Side-chain substitutions in a nanobody directed at nucleoid-associated protein EG19_04065

The surface that the nanobody covers on EG19_04065, a nucleoid-associated protein from Thermoanaerobaculum, comprises a glycine-rich loop, the strands beside it and an adjoining helical region where glutamates lie among nonpolar residues. All structures and binding outcomes described here are computed, and none has been measured.

The target sequence is MKIQELLRQAQKAQESLQQQLSQLEVEGRAGGGLVVVRLNGLKELKGVSFEPSALTEADAELLAEMVKVAWEEAAREADAKAKGLLASMGLPGGLF

The starting nanobody, of 112 residues, is EVQLVESGGGLVQAGGSLRLSCVASGILIRNRVLAWYRQPPGNERDWVATILRRLLLYADSVKGRFTVSRDNAKNTLYLQMNSLEPEDTATYYCWDLRLKIWGQGTLVTVSS

Residues are numbered sequentially along each chain, without an antibody numbering scheme. Substitutions are always in the binder, and each variant is built on and compared with the best design so far, called the current lead.

The first variant carries Lys100→Arg in CDR3, where the lysine forms a salt bridge with target Glu72. It is predicted to outbind the starting design and becomes the current lead. The arginine pairs with both Glu65 and Glu72 of the target, and its broad guanidinium group probably gains enough this way to offset the like charge of target Lys68 nearby.

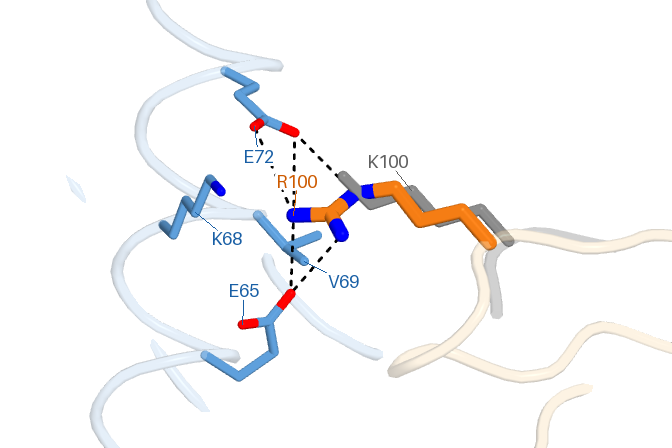
Lys100→Arg beside target Glu65, Lys68, Val69 and Glu72, with the old side chain gray, the new one orange and target residues blue. These views use one predicted model apiece and draw its polar contacts as dashes; the text counts only contacts that most of the models share.

The next variant combines Arg30→Glu in CDR1 with Arg53→Lys and Leu55→Ile in CDR2. Arg30 has no stable contact, Arg53 pairs with target Glu57, and Leu55 rests on target Leu34, Glu51, Ser53 and Ala54. The computed verdict is essentially unchanged binding, so the lead stays. Glu30 also lacks a partner, Lys53 hydrogen-bonds to the target's Glu57 backbone, and Ile55 trades target Glu51 for Glu57, apparently an even exchange overall.

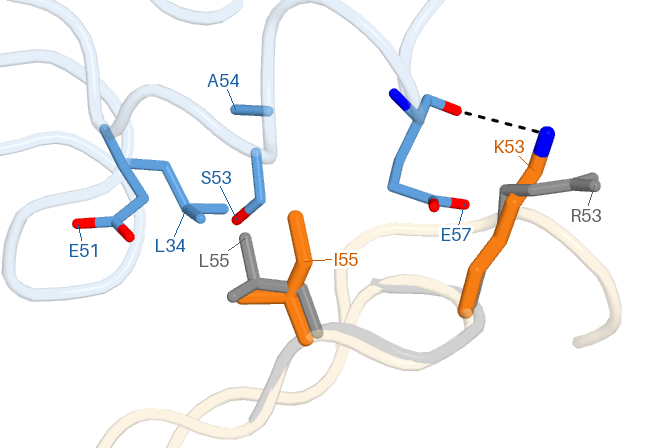
Leu55→Ile and Arg53→Lys with target Leu34, Glu51, Ser53, Ala54 and Glu57.

Arg53→Lys is then made alone, replacing the arginine that lies against target Glu57 and pairs with it. What this produces in the model is roughly unaltered binding, and it is not kept. The lysine still lies against the glutamate, and its backbone hydrogen bond may compensate for the lost salt bridge.

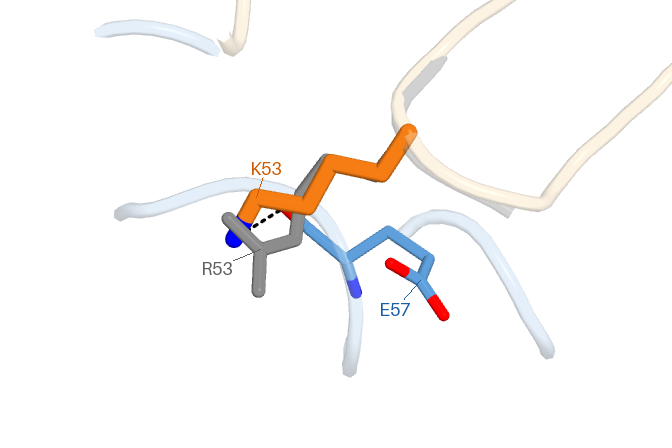
Arg53→Lys beside target Glu57.

Arg53→Lys returns alongside Leu55→Phe and Arg100→His, altering the contacts with target Glu57, the patch around target Ala54, and target Glu65 and Glu72, respectively. With these, the binder is expected to bind far less avidly, and no reliable complex emerges. Since Lys53 is tolerated alone, suspicion falls on the bulky phenylalanine, the short and mostly uncharged histidine, or both.

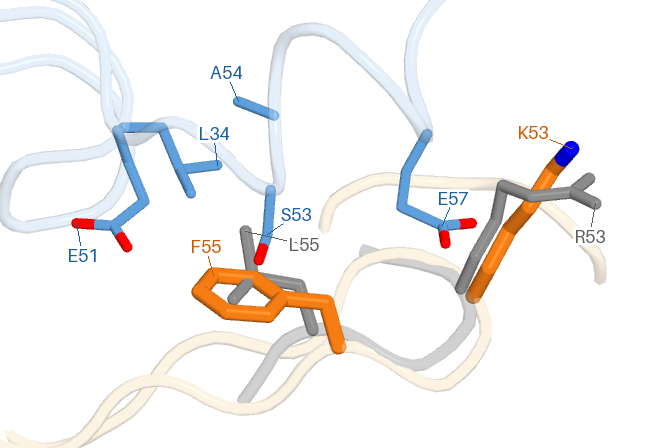
Leu55→Phe and Arg53→Lys with target Leu34, Glu51, Ser53, Ala54 and Glu57.

Another variant joins Thr50→Gln and Leu52→Tyr in CDR2 with Arg100→Tyr. Thr50 hydrogen-bonds to the backbone of target Gly31 and touches target Leu34, Leu52 meets target Glu57, and Arg100 holds its glutamates. This binder is predicted to underperform the current lead by a wide margin. Its placement is uncertain, so crowding at the glycine loop and loss of charge at position 100 remain only possible causes.

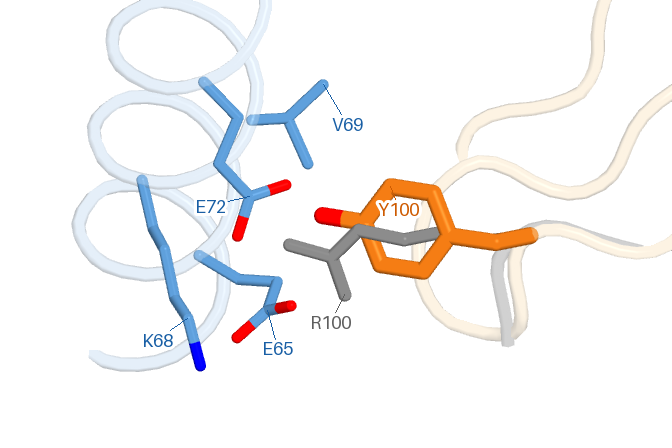
Arg100→Tyr near target Glu65, Lys68, Val69 and Glu72, with the variant superposed on the lead's pose.

Leu52→Phe is next combined with Arg53→Lys and Leu55→Ile. The outgoing Leu52 and Arg53 both contact target Glu57, while Leu55 lies on the patch around target Ala54. The predicted verdict is improved binding, and all three substitutions enter the current lead. Phe52 extends across target Glu57, Ala58 and Leu62, Lys53 makes both a salt bridge and a backbone hydrogen bond to Glu57, and Ile55 meets target Ser53, Ala54 and Glu57. Binder Thr50 leaves target Leu34. Because Lys53 and Ile55 brought no gain earlier, the ring's nonpolar coverage is the likeliest cause, although it is not tested alone.

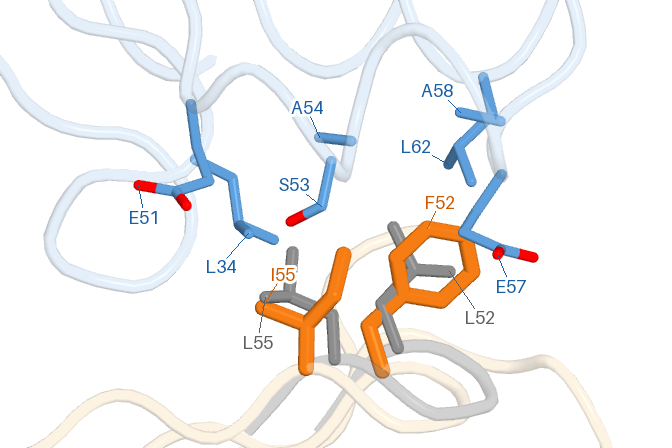
Leu55→Ile and Leu52→Phe among target Leu34, Ser53, Ala54, Glu57, Ala58 and Leu62.

The following variant carries Ile55→Thr, Leu57→Met and Leu97→Glu. Ile55 lies by target Ser53, binder Leu57 in CDR2 covers target Gly33 and Leu34, and Leu97 in CDR3 nestles against target Ala30, Met66 and Val69. What these produce is much weaker predicted binding, in a different orientation. Thr55 now hydrogen-bonds to target Asp59, Met57 moves to target Glu57, Ala58 and Leu62, and Glu97 reaches the target's Gly31 backbone while losing Met66. A carboxylate plausibly suits that nonpolar site poorly, but the shift obscures individual effects.

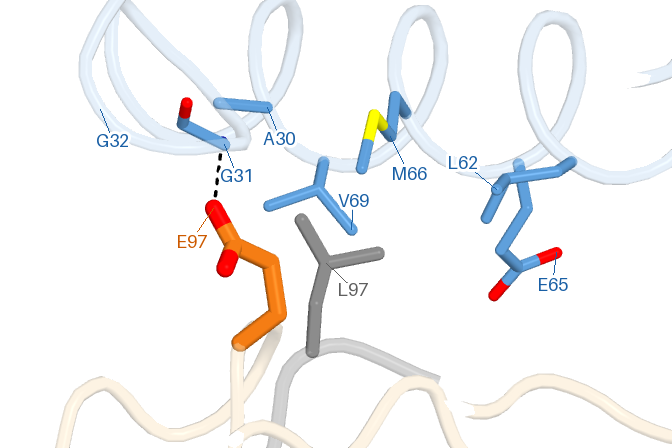
Leu97→Glu with target Ala30, Gly31, Met66 and Val69.

Phe52→Tyr, Arg54→Pro and Arg100→Asn change the ring on target Ala58 and Leu62, a CDR2 arginine paired with target Glu57, and the arginine between target Glu65 and Glu72. With them, the modelled binder holds the target far less avidly. Tyr52 keeps the ring's contacts and adds a hydrogen bond to the Glu57 backbone, but Pro54 merely leans on Glu57 and Asn100 finds no lasting partner. The lost salt bridges offer a likely explanation, perhaps compounded by proline's constraint on the loop.

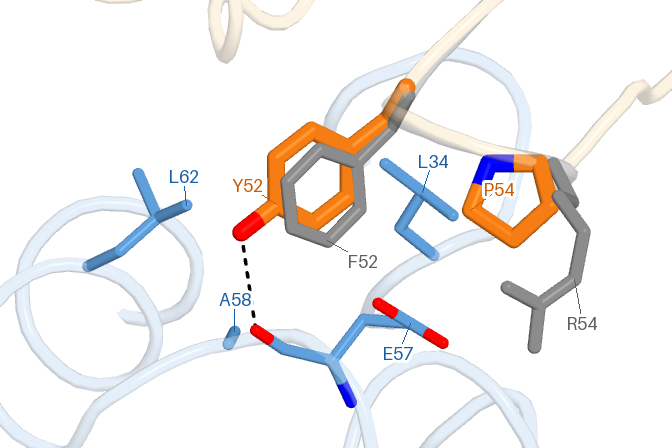
Phe52→Tyr and Arg54→Pro with target Leu34, Glu57, Ala58 and Leu62.

Thr50→Asp, Arg54→Phe and Arg100→Phe replace the threonine bonded to target Gly31 and the same glutamate-paired arginines. This binder underperforms the current lead in the prediction. Asp50 hydrogen-bonds to the backbone of target Gly32, Phe54 lies on target Ser53 and Glu57, and Phe100 meets target Val69, while binder Leu57 loses target Gly33. The aromatic contacts seem not to repay the loss of charge complementarity on this acidic surface.

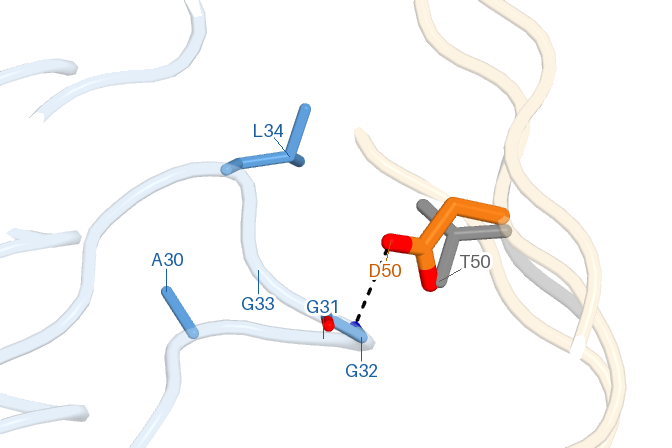
Thr50→Asp beside target residues Ala30 to Leu34.

In the variant with Ile55→Val, Arg98→Lys and Arg100→Thr, the outgoing residues touch target Ser53, Ala54 and Glu57, target Leu62, and target Glu65 and Glu72, respectively. The computed verdict is reduced binding. Val55 loses Ala54, Lys98 in CDR3 only grazes target Glu61, and Thr100 scarcely reaches target Val69. Binder Phe52 gains target Met66, but Lys53 loses its salt bridge. The shorter side chains and forfeited charge pairs probably share the cost.

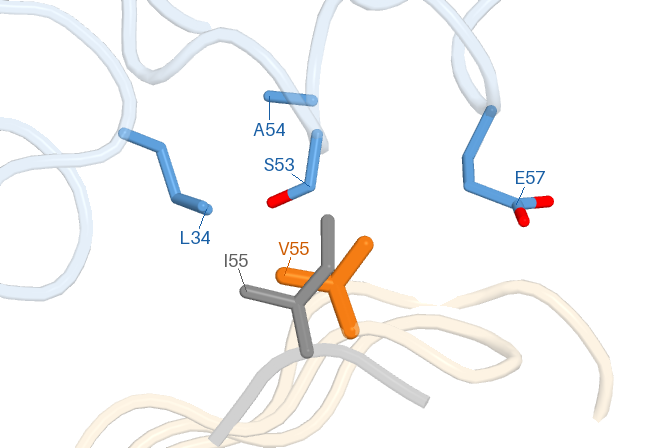
Ile55→Val with target Leu34, Ser53, Ala54 and Glu57.

Ile55→Asn, Leu57→Phe and Arg100→Tyr then alter the residues facing target Ala54, target Gly33 and Leu34, and target Glu65 and Glu72. What they produce is far weaker computed binding, without a dependable binding geometry. Added polarity at position 55, bulk at 57 and lost charge at 100 could each contribute.

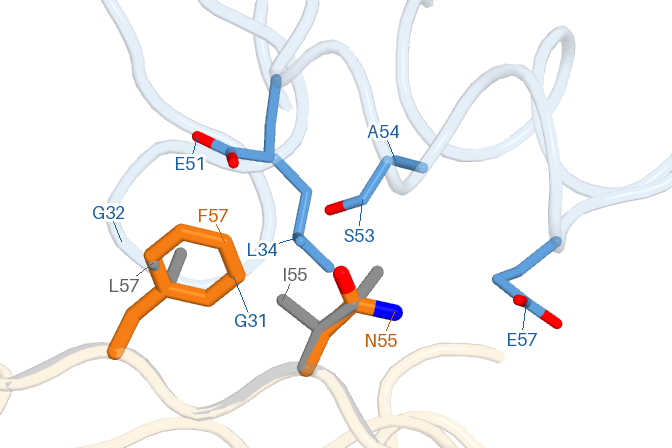
Leu57→Phe and Ile55→Asn near target Gly32, Leu34, Glu51, Ser53 and Ala54, with the variant superposed on the lead's pose.

Leu97→Asn changes only the leucine seated against target Ala30, Met66 and Val69. With it, the binder is expected to bind much less avidly. The asparagine makes only glancing contact with target Leu62, Glu65, Met66 and Val69. As the two side chains are of broadly similar shape, this isolated substitution suggests that the site needs a hydrophobic occupant.

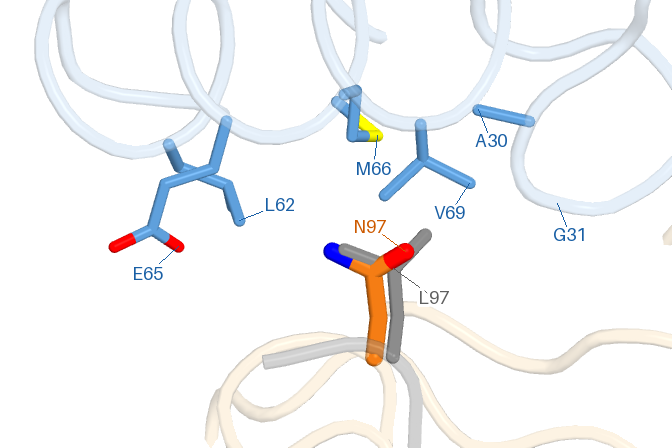
Leu97→Asn among target Ala30, Leu62, Glu65, Met66 and Val69.

Phe52→Leu, Lys53→Gly and Ile55→Leu restore the two original leucines and remove the lysine bound to target Glu57, where Phe52 spans target Glu57, Ala58 and Leu62 and Ile55 lies by target Ser53. The resulting binder is predicted to underperform the current lead. Leu52 meets target Leu34, Ala54 and Glu57 but misses Ala58 and Leu62, Gly53 hardly reaches Glu57, and Leu55 resumes its earlier contacts. Small gains elsewhere, including a backbone hydrogen bond between binder Arg54 and target Glu57, apparently cannot replace the ring and the lysine.

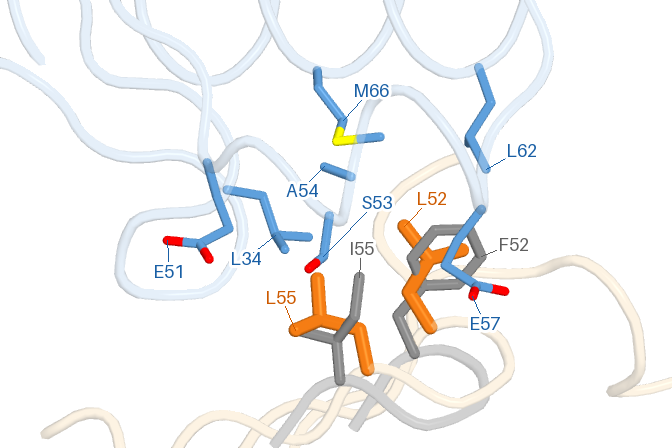
Phe52→Leu and Ile55→Leu with target Leu34, Glu51, Ser53, Ala54, Glu57 and Leu62.

Thr50→His, Phe52→Met and Arg100→His act on the contacts with target Gly31, target Ala58 and Leu62, and target Glu65 and Glu72. The predicted verdict is greatly reduced binding, and the model cannot place the binder with confidence. Histidine may be too large for the glycine loop and too weakly charged for the glutamates, though neither effect can be separated from that of the methionine.

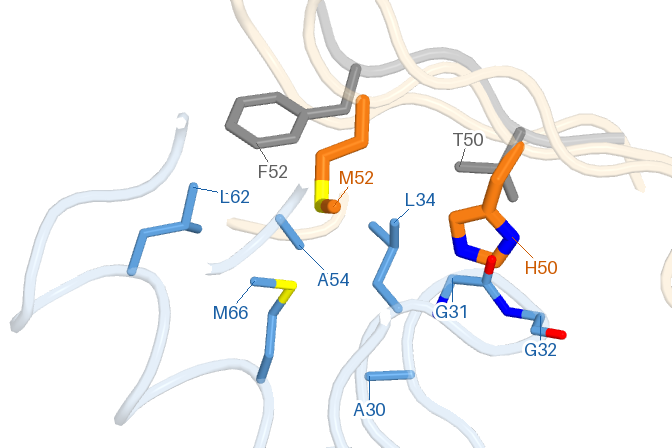
Phe52→Met and Thr50→His near target Gly31, Gly32, Leu34, Leu62 and Met66, with the variant superposed on the lead's pose.

Lys53→His and Arg54→His replace the basic residues paired with target Glu57, while Leu97→Trp enlarges the side chain against target Ala30, Met66 and Val69. What this set produces is much weaker modelled binding, with no trustworthy complex. The indole may overfill the leucine's site, and the histidines probably offer the glutamate little charge.

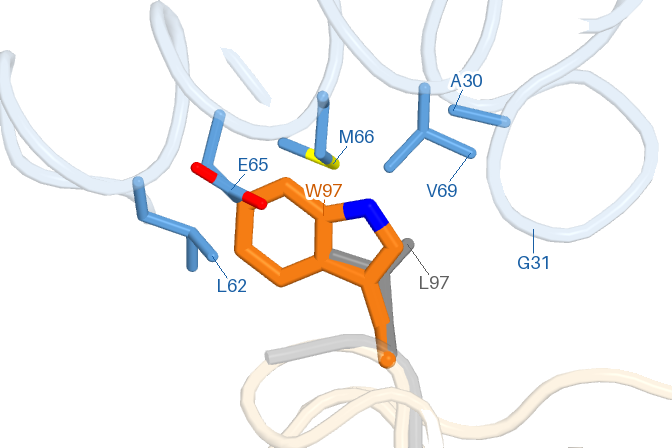
Leu97→Trp near target Ala30, Gly31, Met66 and Val69, with the variant superposed on the lead's pose.

Leu97→Val shortens the side chain on target Ala30, Met66 and Val69 while keeping it nonpolar. With this substitution alone, the binder is expected to bind less avidly, though the loss is smaller than with asparagine. Valine just brushes those residues and target Gly31, and binder Trp47 loses its own contact with Gly31. The site therefore seems to require reach as well as hydrophobicity.

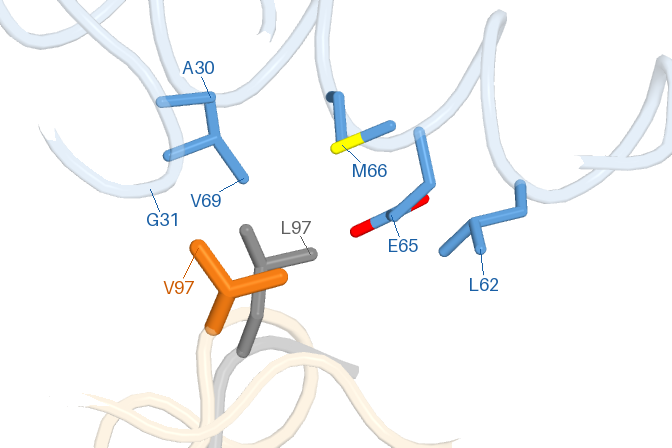
Leu97→Val among target Ala30, Gly31, Met66 and Val69.

Arg54→Lys exchanges the arginine paired with target Glu57 for another basic residue. This binder roughly matches the current lead in predicted binding and is not adopted. The lysine makes no persistent contact, which suggests that this salt bridge is dispensable, at least while the charge remains and binder Lys53 is available to the same glutamate.

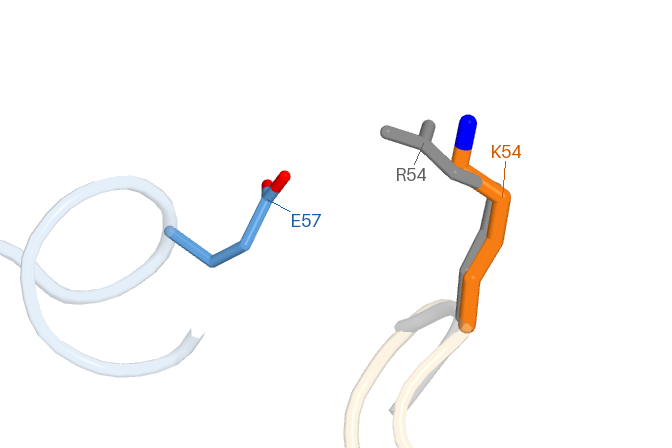
Arg54→Lys beside target Glu57.

Arg54→Val, Leu97→Gly and Arg98→Ser trim the side chains touching target Glu57, the site around target Met66, and target Leu62. The computed verdict is sharply reduced binding, and no credible arrangement of the pair results. Given the cost of valine at position 97, removing that side chain altogether is a likely contributor.

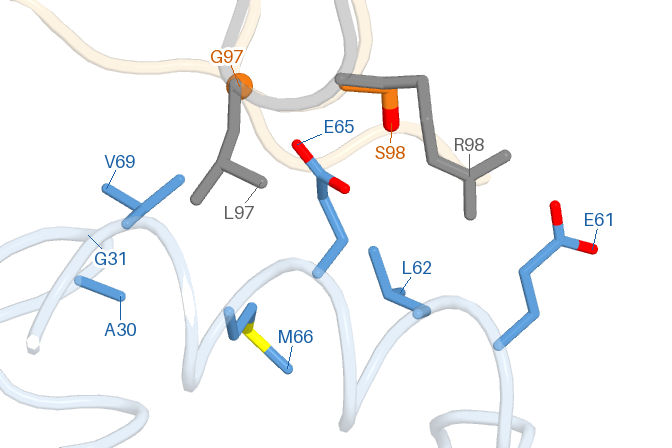
Leu97→Gly and Arg98→Ser near target Ala30, Glu61, Leu62, Met66 and Val69, with the variant superposed on the lead's pose.

A further variant combines Arg32→His in CDR1 with Leu57→Lys and Arg98→Lys. Arg32 has no stable contact, Leu57 covers target Gly33 and Leu34, and Arg98 rests on target Leu62. What these produce is tighter predicted binding, and the variant becomes the current lead. His32 remains without a partner. Lys57 runs along target Gly32, Gly33 and Leu34 to pair with target Glu51, and Lys98 pairs with target Glu61. Binder Trp95 and Arg100 gain target Val69, Leu97 gains target Glu65, and Ile55 loses target Ala54. The new salt bridges plausibly explain the gain, although no substitution is isolated and Lys98 formed no such bridge in its earlier setting.

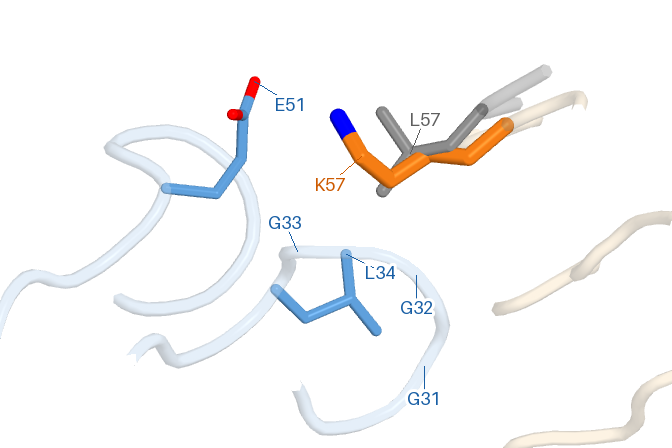
Leu57→Lys with target Gly31, Gly32, Gly33, Leu34 and Glu51.

This design is the best overall, carrying Arg32→His, Leu52→Phe, Arg53→Lys, Leu55→Ile, Leu57→Lys, Arg98→Lys and Lys100→Arg. It is predicted to bind far better than the starting nanobody, with moderate confidence in the modelled interface.

Its sequence is EVQLVESGGGLVQAGGSLRLSCVASGILIRNHVLAWYRQPPGNERDWVATIFKRILKYADSVKGRFTVSRDNAKNTLYLQMNSLEPEDTATYYCWDLKLRIWGQGTLVTVSS

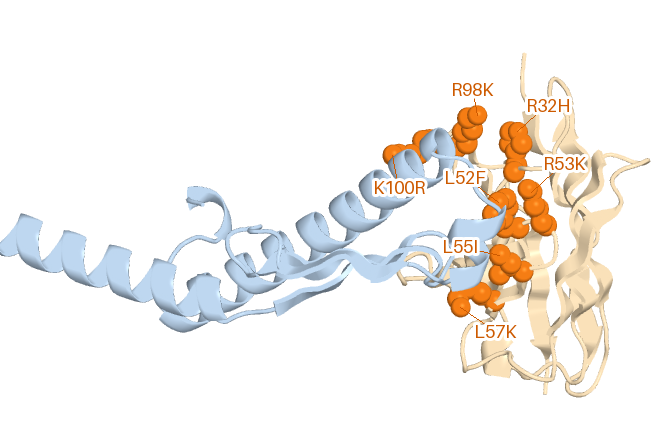
The final complex, with the target pale blue, the binder pale orange and side chains that differ from the start as orange spheres.

On this target, the predictions favor a nonpolar centre bordered by long, positively charged side chains. The centre is best served by leucine at binder position 97, against target Met66 and Val69, and phenylalanine at 52, over target Ala58 and Leu62. Binder Val33 and Trp47 also contribute contacts but are never varied. At the border, the preferred binder residues are arginine at 100 for target Glu65 and Glu72, lysine at 57 for Glu51, lysine at 98 for Glu61, and lysine or arginine at 53 for Glu57. Position 54 accepts either basic residue, and 55 accepts leucine or isoleucine.

The predictions most directly discourage a polar or shorter side chain at binder position 97. They also argue for keeping Thr50 at the target's glycine loop and against an uncharged residue at 100, since every such replacement accompanies weaker computed binding, though always together with other substitutions.